The target is the archaeal prefoldin subunit alpha.

Target sequence: MSGTSKEELYTELKALDEEVKALNSHLERIDEQLSELGSSKRVVNEFSELKKGEELRVLLSSGIYVKAELADTKNLMVNVGANVSVEKTPEEVAKILDSQLVELSGYRESLVGQMRTIIKRIEEIQKEFE

Starting nanobody, numbered sequentially along the chain: QVQLAESGGGLVQAGGSLRLSCAASGRDYSLPNMGWFRQAPGKERDFVAGIDVFDGETYYADSVKGRFTITRDNYKNTLYLQMDSLKPEDTAVYYCKGSFNFNFDSPGDSVWGQGTLVTVSS

The two are predicted to dock like this:
Amino acid sequence: MSGTSKEELYTELKALDEEVKALNSHLERIDEQLSELGSSKRVVNEFSELKKGEELRVLLSSGIYVKAELADTKNLMVNVGANVSVEKTPEEVAKILDSQLVELSGYRESLVGQMRTIIKRIEEIQKEFE
Amino acid sequence: QVQLAESGGGLVQAGGSLRLSCAASGRDYSLPNMGWFRQAPGKERDFVAGIDVFDGETYYADSVKGRFTITRDNYKNTLYLQMDSLKPEDTAVYYCKGSFNFNFDSPGDSVWGQGTLVTVSS
């Protein structure tokens, strides 16, 4: 305290508060992406249990569906970007989804660690004002 | 938050070469899906090159196939674009994009770099 003015501590506190808000927003986006990856994995696993000729409902637009029959149970068509699609087995897709879930989960833990450190510093500063 | 920083742009004469780098900053993670895009003045941002997350296969826009080579150093978490036999029509701002999904066009949590300008004079 004696080496740092209240004005400097208040400025730091404001900056830390903004950082916490930014991290919270980022964590929410990460959690949404984790949920999407998890749902994709579940869908891929369920797809692998389907039989050729099985009836599916395919979304055309906004609540409008067409009935279709499953033609290929060996490969999924995966858009890897820039309108480039490749055929991959459900097993290949599931392996990549698992890897991405691990990496994104690790990133999430890193952000939580950063959040915890910042909150601890905020609490330390707040005690200096009591 | 992950930040991507492109470098290696500049002014080069037609027929010349440049090597672009894209470094991802951040700790204890990687961006599995990365690629290069470019935007010429007055035009839409276009795909240039990508590496898929499955087998590491490389994909190129037809306009650059055979002249550009994308590579990735997972150790340094860095993406490269070797550009050879450059043409005036390659003039653009080049962007690096990364994400945690298998589709580099996906709207998920994607990160774009600030861009590096490449100018190819005739």

All structures and binding outcomes here come from computed models of the complex, not from measurement.

## Design 1: positions 29 and 32

According to the prediction, changing tyrosine 29 to methionine and proline 32 to arginine in the binder's CDR1 weakens binding relative to the starting design, which remains the current lead. Originally, Tyr29 rests against target Tyr107 and Pro32 grazes target Gln100. The variant cannot be placed reliably. Losing an aromatic contact or proline's rigidity could each be responsible.

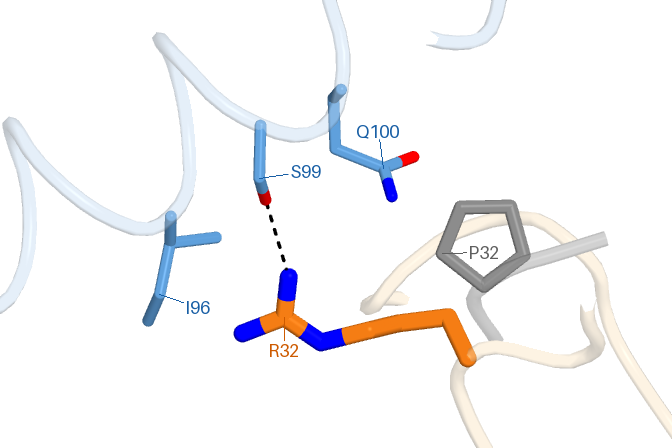
Proline 32 to arginine near target Ile96, Ser99 and Gln100, with the old side chain gray, the new one orange and the target's residues blue. Here and below, any dashes link polar atoms that lie close in one sampled model; the discussion ignores those that don't recur across predictions.

## Design 2: positions 101 and 108

Carrying asparagine 101 to glycine and glycine 108 to alanine, both in CDR3, the binder is predicted to bind far more strongly. Position 101 keeps its backbone hydrogen bond to target Gln100, and position 108 makes no consistent contact before or after. Elsewhere, binder Phe54 gains target Val86, and binder Phe100 trades target Tyr107 for Gln100.

Glycine frees a backbone while alanine restricts it, so the loop may settle more favorably, though neither substitution can be credited alone. Both carry forward in the new lead.

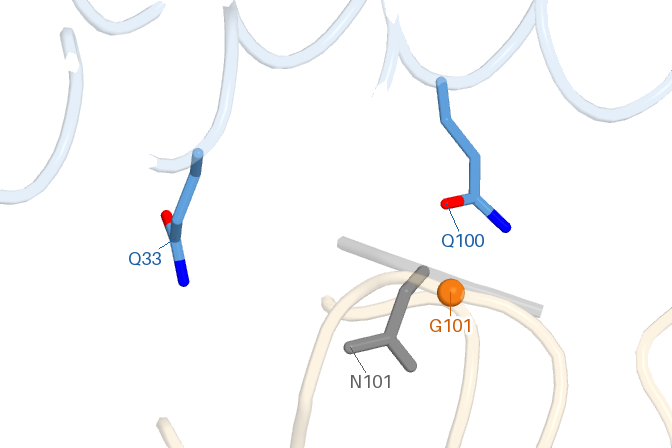
Asparagine 101 to glycine, with target Gln33 and Gln100.

## Design 3: positions 29 and 52

Next to the current lead, the variant with tyrosine 29 to phenylalanine and, in CDR2, aspartate 52 to tyrosine is expected to bind far worse. Phe29 keeps target Tyr107 but loses Glu103. Tyr52 retains aspartate's contact with target Val80 and adds Ile96.

The binder also shifts: its Phe54 leaves target Val78 and gains Ser99, Gln100 and Glu103, while its Ser30 loses a backbone hydrogen bond to target Glu103. The bulkier residue at 52 may be displacing it.

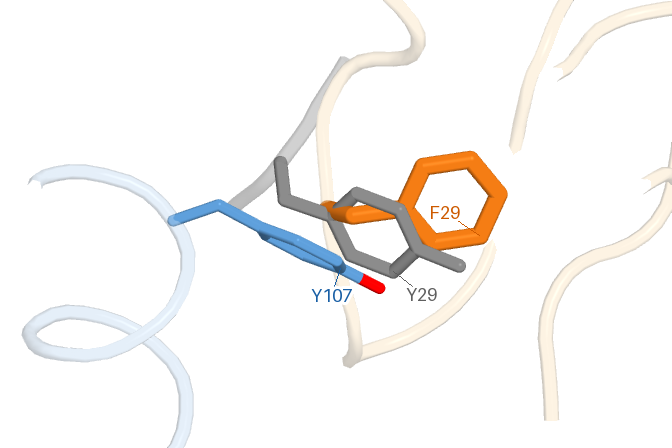
Tyrosine 29 to phenylalanine beside target Tyr107, with the old binder laid onto the new pose.

## Design 4: position 31

On this prediction, leucine 31 to serine would make binding weaker. Neither side chain holds a contact with the target, yet the neighboring Ser30 loses its backbone hydrogen bond to target Glu103. Leucine may support CDR1 from within, which small, polar serine would do poorly.

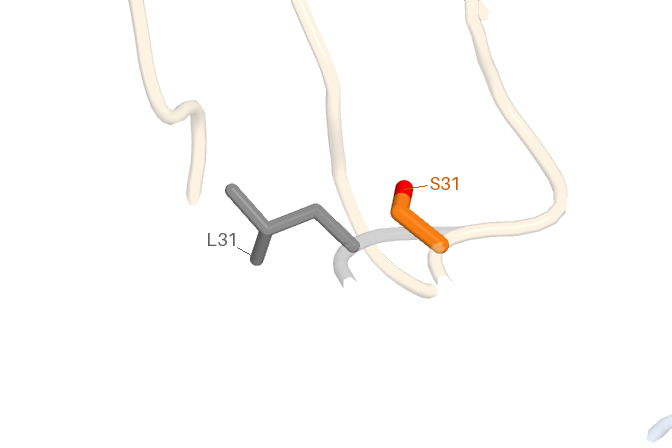
Leucine 31 to serine, with no target residue close enough to draw.

## Design 5: position 52

If aspartate 52 to asparagine is applied alone, predicted binding drops sharply. Aspartate lies against target Val80, whereas asparagine only brushes target Ile96. Binder Phe54 loses target Val80 and Val86, and binder Ser30 loses its bond to target Glu103. New CDR3 contacts with target Asn79, Gln100 and Tyr107 do not compensate.

Asparagine is nearly the same size but uncharged. Since design 3 also removes this carboxylate, it may be what holds CDR2 in shape.

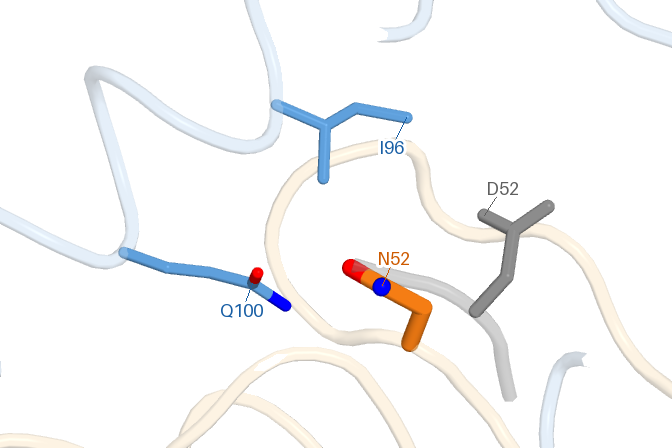
Aspartate 52 to asparagine near target Ile96 and Gln100, with the old binder laid onto the new pose.

## Design 6: positions 55 and 100

The model has the variant with aspartate 55 to glutamine and phenylalanine 100 to asparagine binding far worse than the current lead. In the lead, Asp55 in CDR2 forms a salt bridge with target Lys88, and Phe100 in CDR3 covers target Gln100 and Leu104. The variant has no dependable pose. It gives up both a charge pair and a nonpolar surface, and either loss could matter.

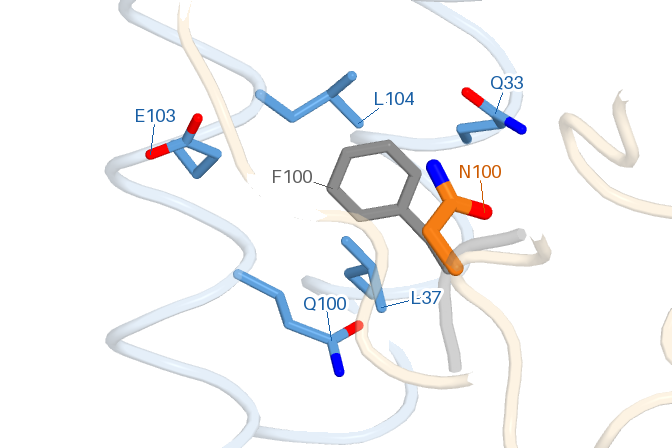
Phenylalanine 100 to asparagine, laid onto the earlier pose, with target Gln33, Leu37, Gln100 and Leu104.

## Design 7: positions 30 and 100

With serine 30 to asparagine and phenylalanine 100 to tryptophan, the binder probably binds about as well as the current lead. Asn30 hydrogen bonds to target Glu103, as the serine backbone does. Trp100 keeps target Gln100 and Leu104 and extends to Gln33 and Glu103. A larger ring evidently fits in the model, but the pair brings no net benefit and is not kept.

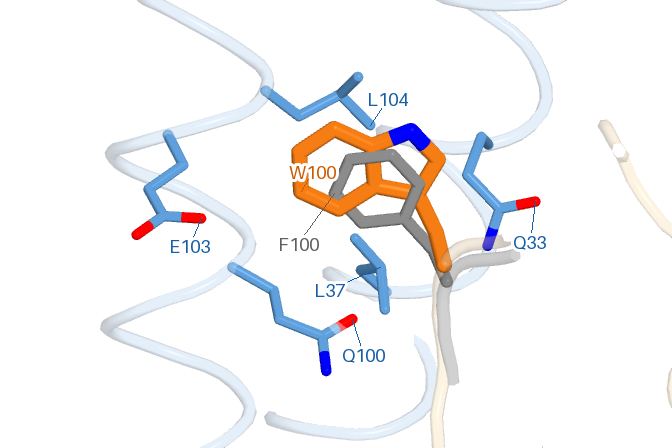
Phenylalanine 100 to tryptophan among target Gln33, Leu37, Gln100, Glu103 and Leu104.

## Design 8: position 53

Compared with the current lead, the valine 53 to serine variant is predicted to bind much more weakly. Val53 in CDR2 sits against Ile96 on a target helix, and with serine the model finds no convincing arrangement. A hydroxyl is a poor partner for isoleucine, so this small hydrophobic contact appears important.

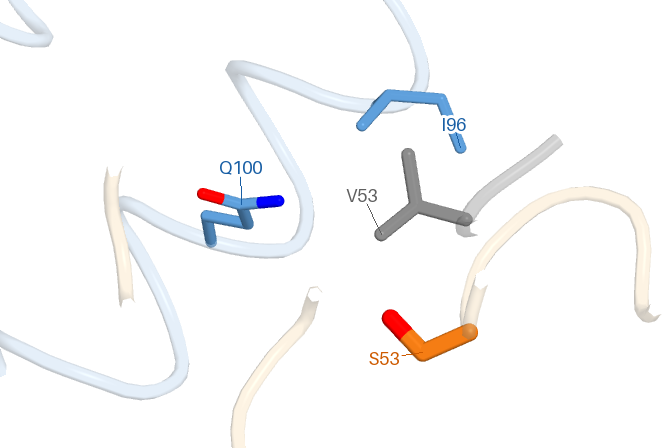
Valine 53 to serine, laid onto the earlier pose, with target Ile96 and Gln100.

## Design 9: positions 54 and 102

Phenylalanine 54 to serine together with phenylalanine 102 to leucine would, by this prediction, greatly weaken binding. In the lead, Phe54 in CDR2 spans target Val78, Val80, Val86, Lys88, Val93 and Ile96. Phe102 in CDR3 meets target Val78, Val93, Ile96 and Leu97.

The rings thus share a hydrophobic patch between the target's strands and helix. Smaller side chains probably leave it underfilled, and the variant's placement is uncertain.

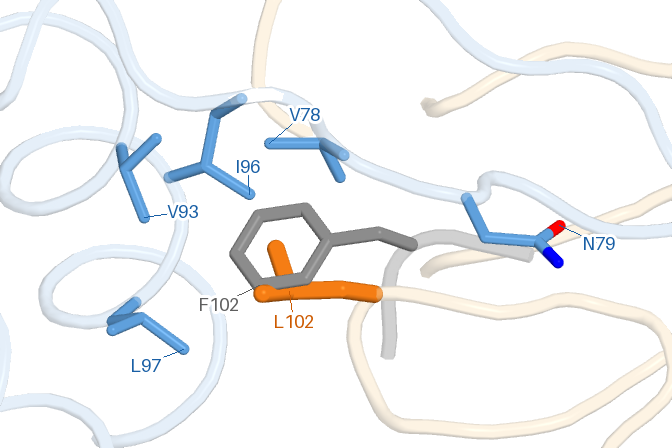
Phenylalanine 102 to leucine, with target Val78, Asn79, Val93, Ile96 and Leu97.

## Design 10: position 59

If tyrosine 59 to aspartate is introduced, computed binding falls steeply. Tyr59 in CDR2 lies across Val80 and Val84 of the target's strands, while the variant has no trustworthy pose. A short, charged side chain presumably cannot cover these valines, and burying it against them would be costly.

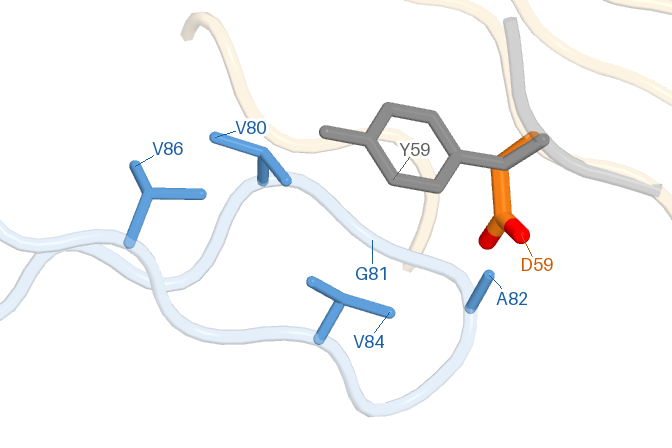
Tyrosine 59 to aspartate, laid onto the earlier pose, with target Val80, Gly81, Ala82, Val84 and Val86.

## Design 11: positions 102 and 104

According to the prediction, the variant with phenylalanine 102 to tyrosine and phenylalanine 104 to tyrosine binds far worse than the current lead. Besides Phe102 in the hydrophobic patch, the lead has Phe104 along target Val80, Gly81 and Ala82, with a backbone-to-backbone hydrogen bond to Val80.

The variant adds only a hydroxyl to each ring, yet cannot be positioned with confidence. Either hydroxyl may lack room or a hydrogen-bonding partner.

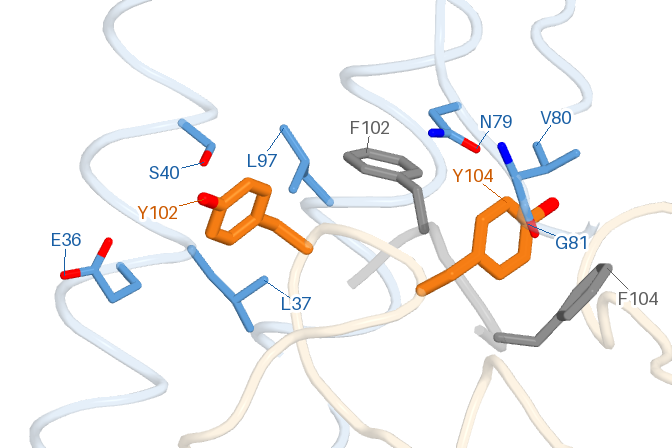
Phenylalanines 102 and 104 to tyrosine, laid onto the earlier pose, with target Leu37, Val80, Gly81 and Leu97.

## Design 12: positions 29 and 54

Carrying tyrosine 29 to phenylalanine and phenylalanine 54 to serine, the binder is probably much weaker than the current lead. In the lead, Tyr29 touches target Glu103 and Tyr107, and Phe54 fills the hydrophobic patch. No reliable complex emerges for the variant. Losing the ring at 54 is the more drastic change and recurs from design 9, though neither design isolates it.

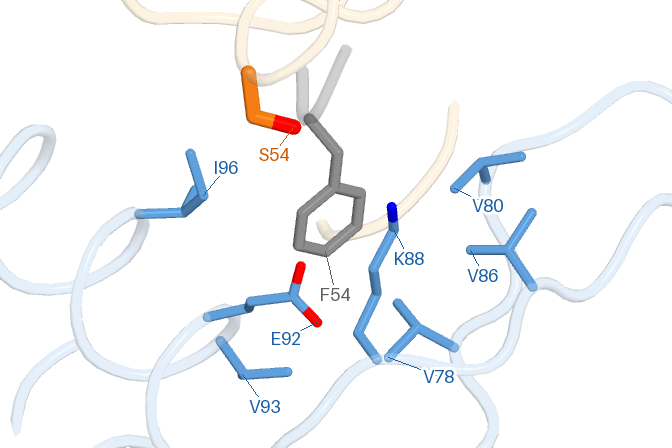
Phenylalanine 54 to serine, laid onto the earlier pose, with target Val78, Val80, Val86, Lys88, Val93 and Ile96.

## Design 13: positions 53 and 105

Next to the current lead, the variant with valine 53 to leucine and aspartate 105 to glycine is modelled as binding far worse. The lead's Val53 meets target Ile96, while its Asp105 in CDR3 touches target Gly81 and hydrogen bonds to the backbone of target Ala82. The variant's pose is unresolved. Leucine may fit poorly despite being hydrophobic, or glycine may cost a polar anchor and loosen the loop.

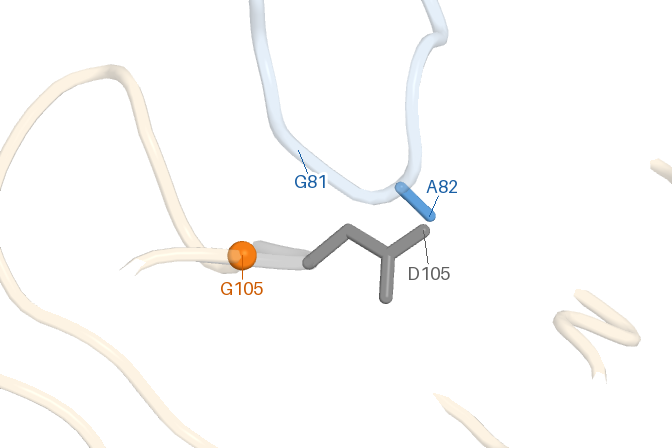
Aspartate 105 to glycine, with target Gly81 and Ala82.

## Design 14: position 108

On this prediction, alanine 108 to leucine would reduce binding. Neither residue makes a lasting contact with the target, so the contacts do not explain the result.

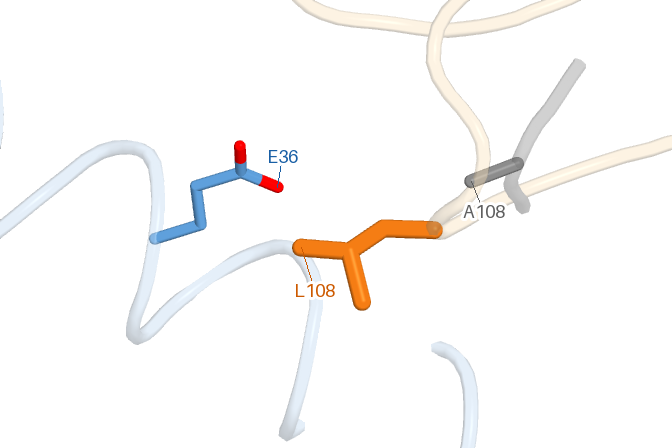
Alanine 108 to leucine near target Glu36.

## Design 15: positions 102 and 104

If phenylalanine 102 to histidine and phenylalanine 104 to proline are applied, binding is expected to go down sharply. The model cannot place this variant securely. Histidine brings polarity to the position facing target Val78, Val93, Ile96 and Leu97. Proline removes the ring beside target Val80 and lacks an amide hydrogen, which may disrupt backbone pairing there.

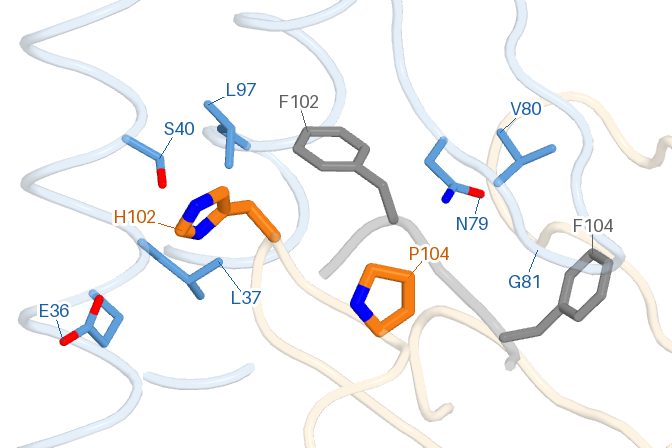
Phenylalanine 102 to histidine and phenylalanine 104 to proline, laid onto the earlier pose, with target Leu37, Val80, Gly81 and Leu97.

## Design 16: positions 101 and 103

The variant with glycine 101 to arginine and asparagine 103 to methionine is predicted to bind far worse than the current lead. In the lead, the Gly101 backbone bonds to target Gln100, while Asn103 touches target Val80 and bonds to the backbone of target Gly81. The variant yields no credible pose. Arginine may crowd the loop, and methionine cannot reproduce asparagine's side-chain hydrogen bonding.

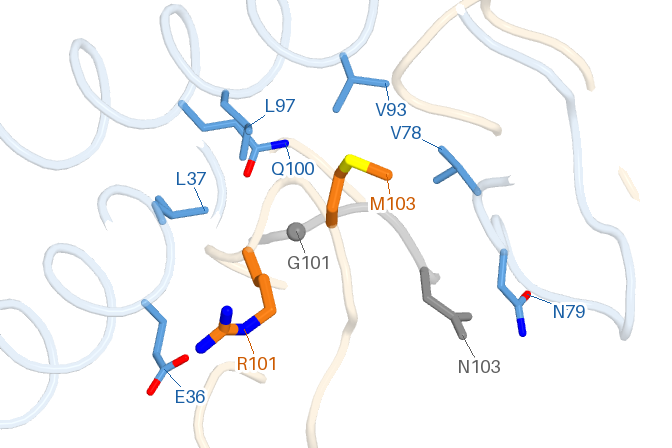
Glycine 101 to arginine and asparagine 103 to methionine, laid onto the earlier pose, with target Val78, Asn79, Leu97 and Gln100.

## Design 17: position 109

Carrying aspartate 109 to phenylalanine in CDR3, the binder is probably stronger than the current lead. Aspartate forms a salt bridge with target Arg29. Phenylalanine instead nestles among target His26, Arg29, Ile30, Gln33 and Tyr107, and its backbone hydrogen bonds to Gln33. Binder Tyr29 also gains target Ser110 and Gly106, bonding to the latter's backbone.

In exchange, binder Asn103 loses its bond to target Gly81, and binder Phe104 lets go of target Val80. Burying a ring between the helices plausibly outweighs these losses and the salt bridge. The substitution is kept.

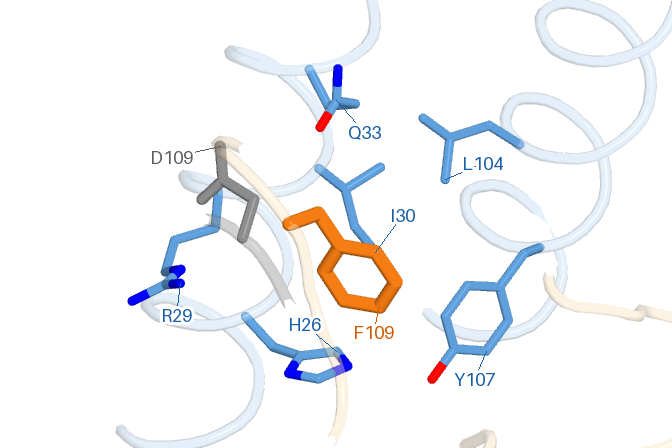
Aspartate 109 to phenylalanine among target His26, Arg29, Ile30, Gln33, Leu104 and Tyr107, with the old binder laid onto the new pose.

## The final design

The best design combines asparagine 101 to glycine, glycine 108 to alanine and aspartate 109 to phenylalanine. It is predicted to bind far better than the starting nanobody, with moderate confidence in the modelled interface.

Final sequence: QVQLAESGGGLVQAGGSLRLSCAASGRDYSLPNMGWFRQAPGKERDFVAGIDVFDGETYYADSVKGRFTITRDNYKNTLYLQMDSLKPEDTAVYYCKGSFGFNFDSPAFSVWGQGTLVTVSS

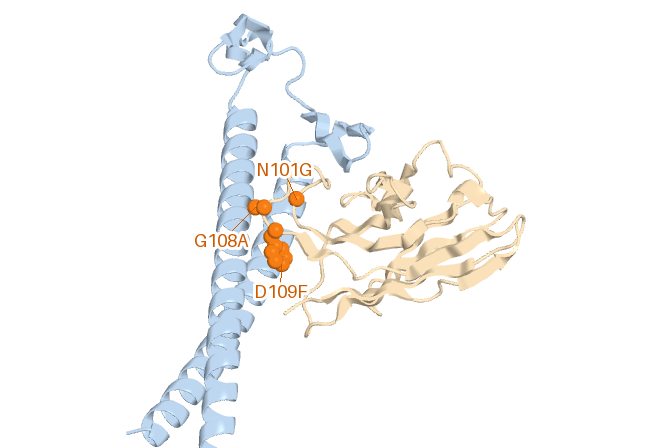
The final complex, with the target pale blue, the binder pale orange and the side chains that differ from the start as orange spheres.

## What this target wants

The predictions favor hydrophobic coverage of two target regions. The patch around target Val78, Val80, Val93, Ile96 and Leu97 takes binder Phe54 and Phe102, flanked by Val53 and Tyr59. The helical surface from target His26 to Gln33 and Gln100 to Tyr107 takes aromatic rings at binder positions 29, 100 and 109. The evidence is clearest at 53, 59 and 109, which are each tested alone.

Around these, the models favor keeping binder Asp52 and Leu31, probably for loop support, and Gly101 paired with Ala108. Binder Asp55 supplies a salt bridge to target Lys88, and the backbones of binder Ser30 and Gly101 bond to target Glu103 and Gln100, respectively.

The predictions argue against small or polar replacements on the hydrophobic patch, removing the charge at binder position 52, and enlarging binder Ala108 to leucine.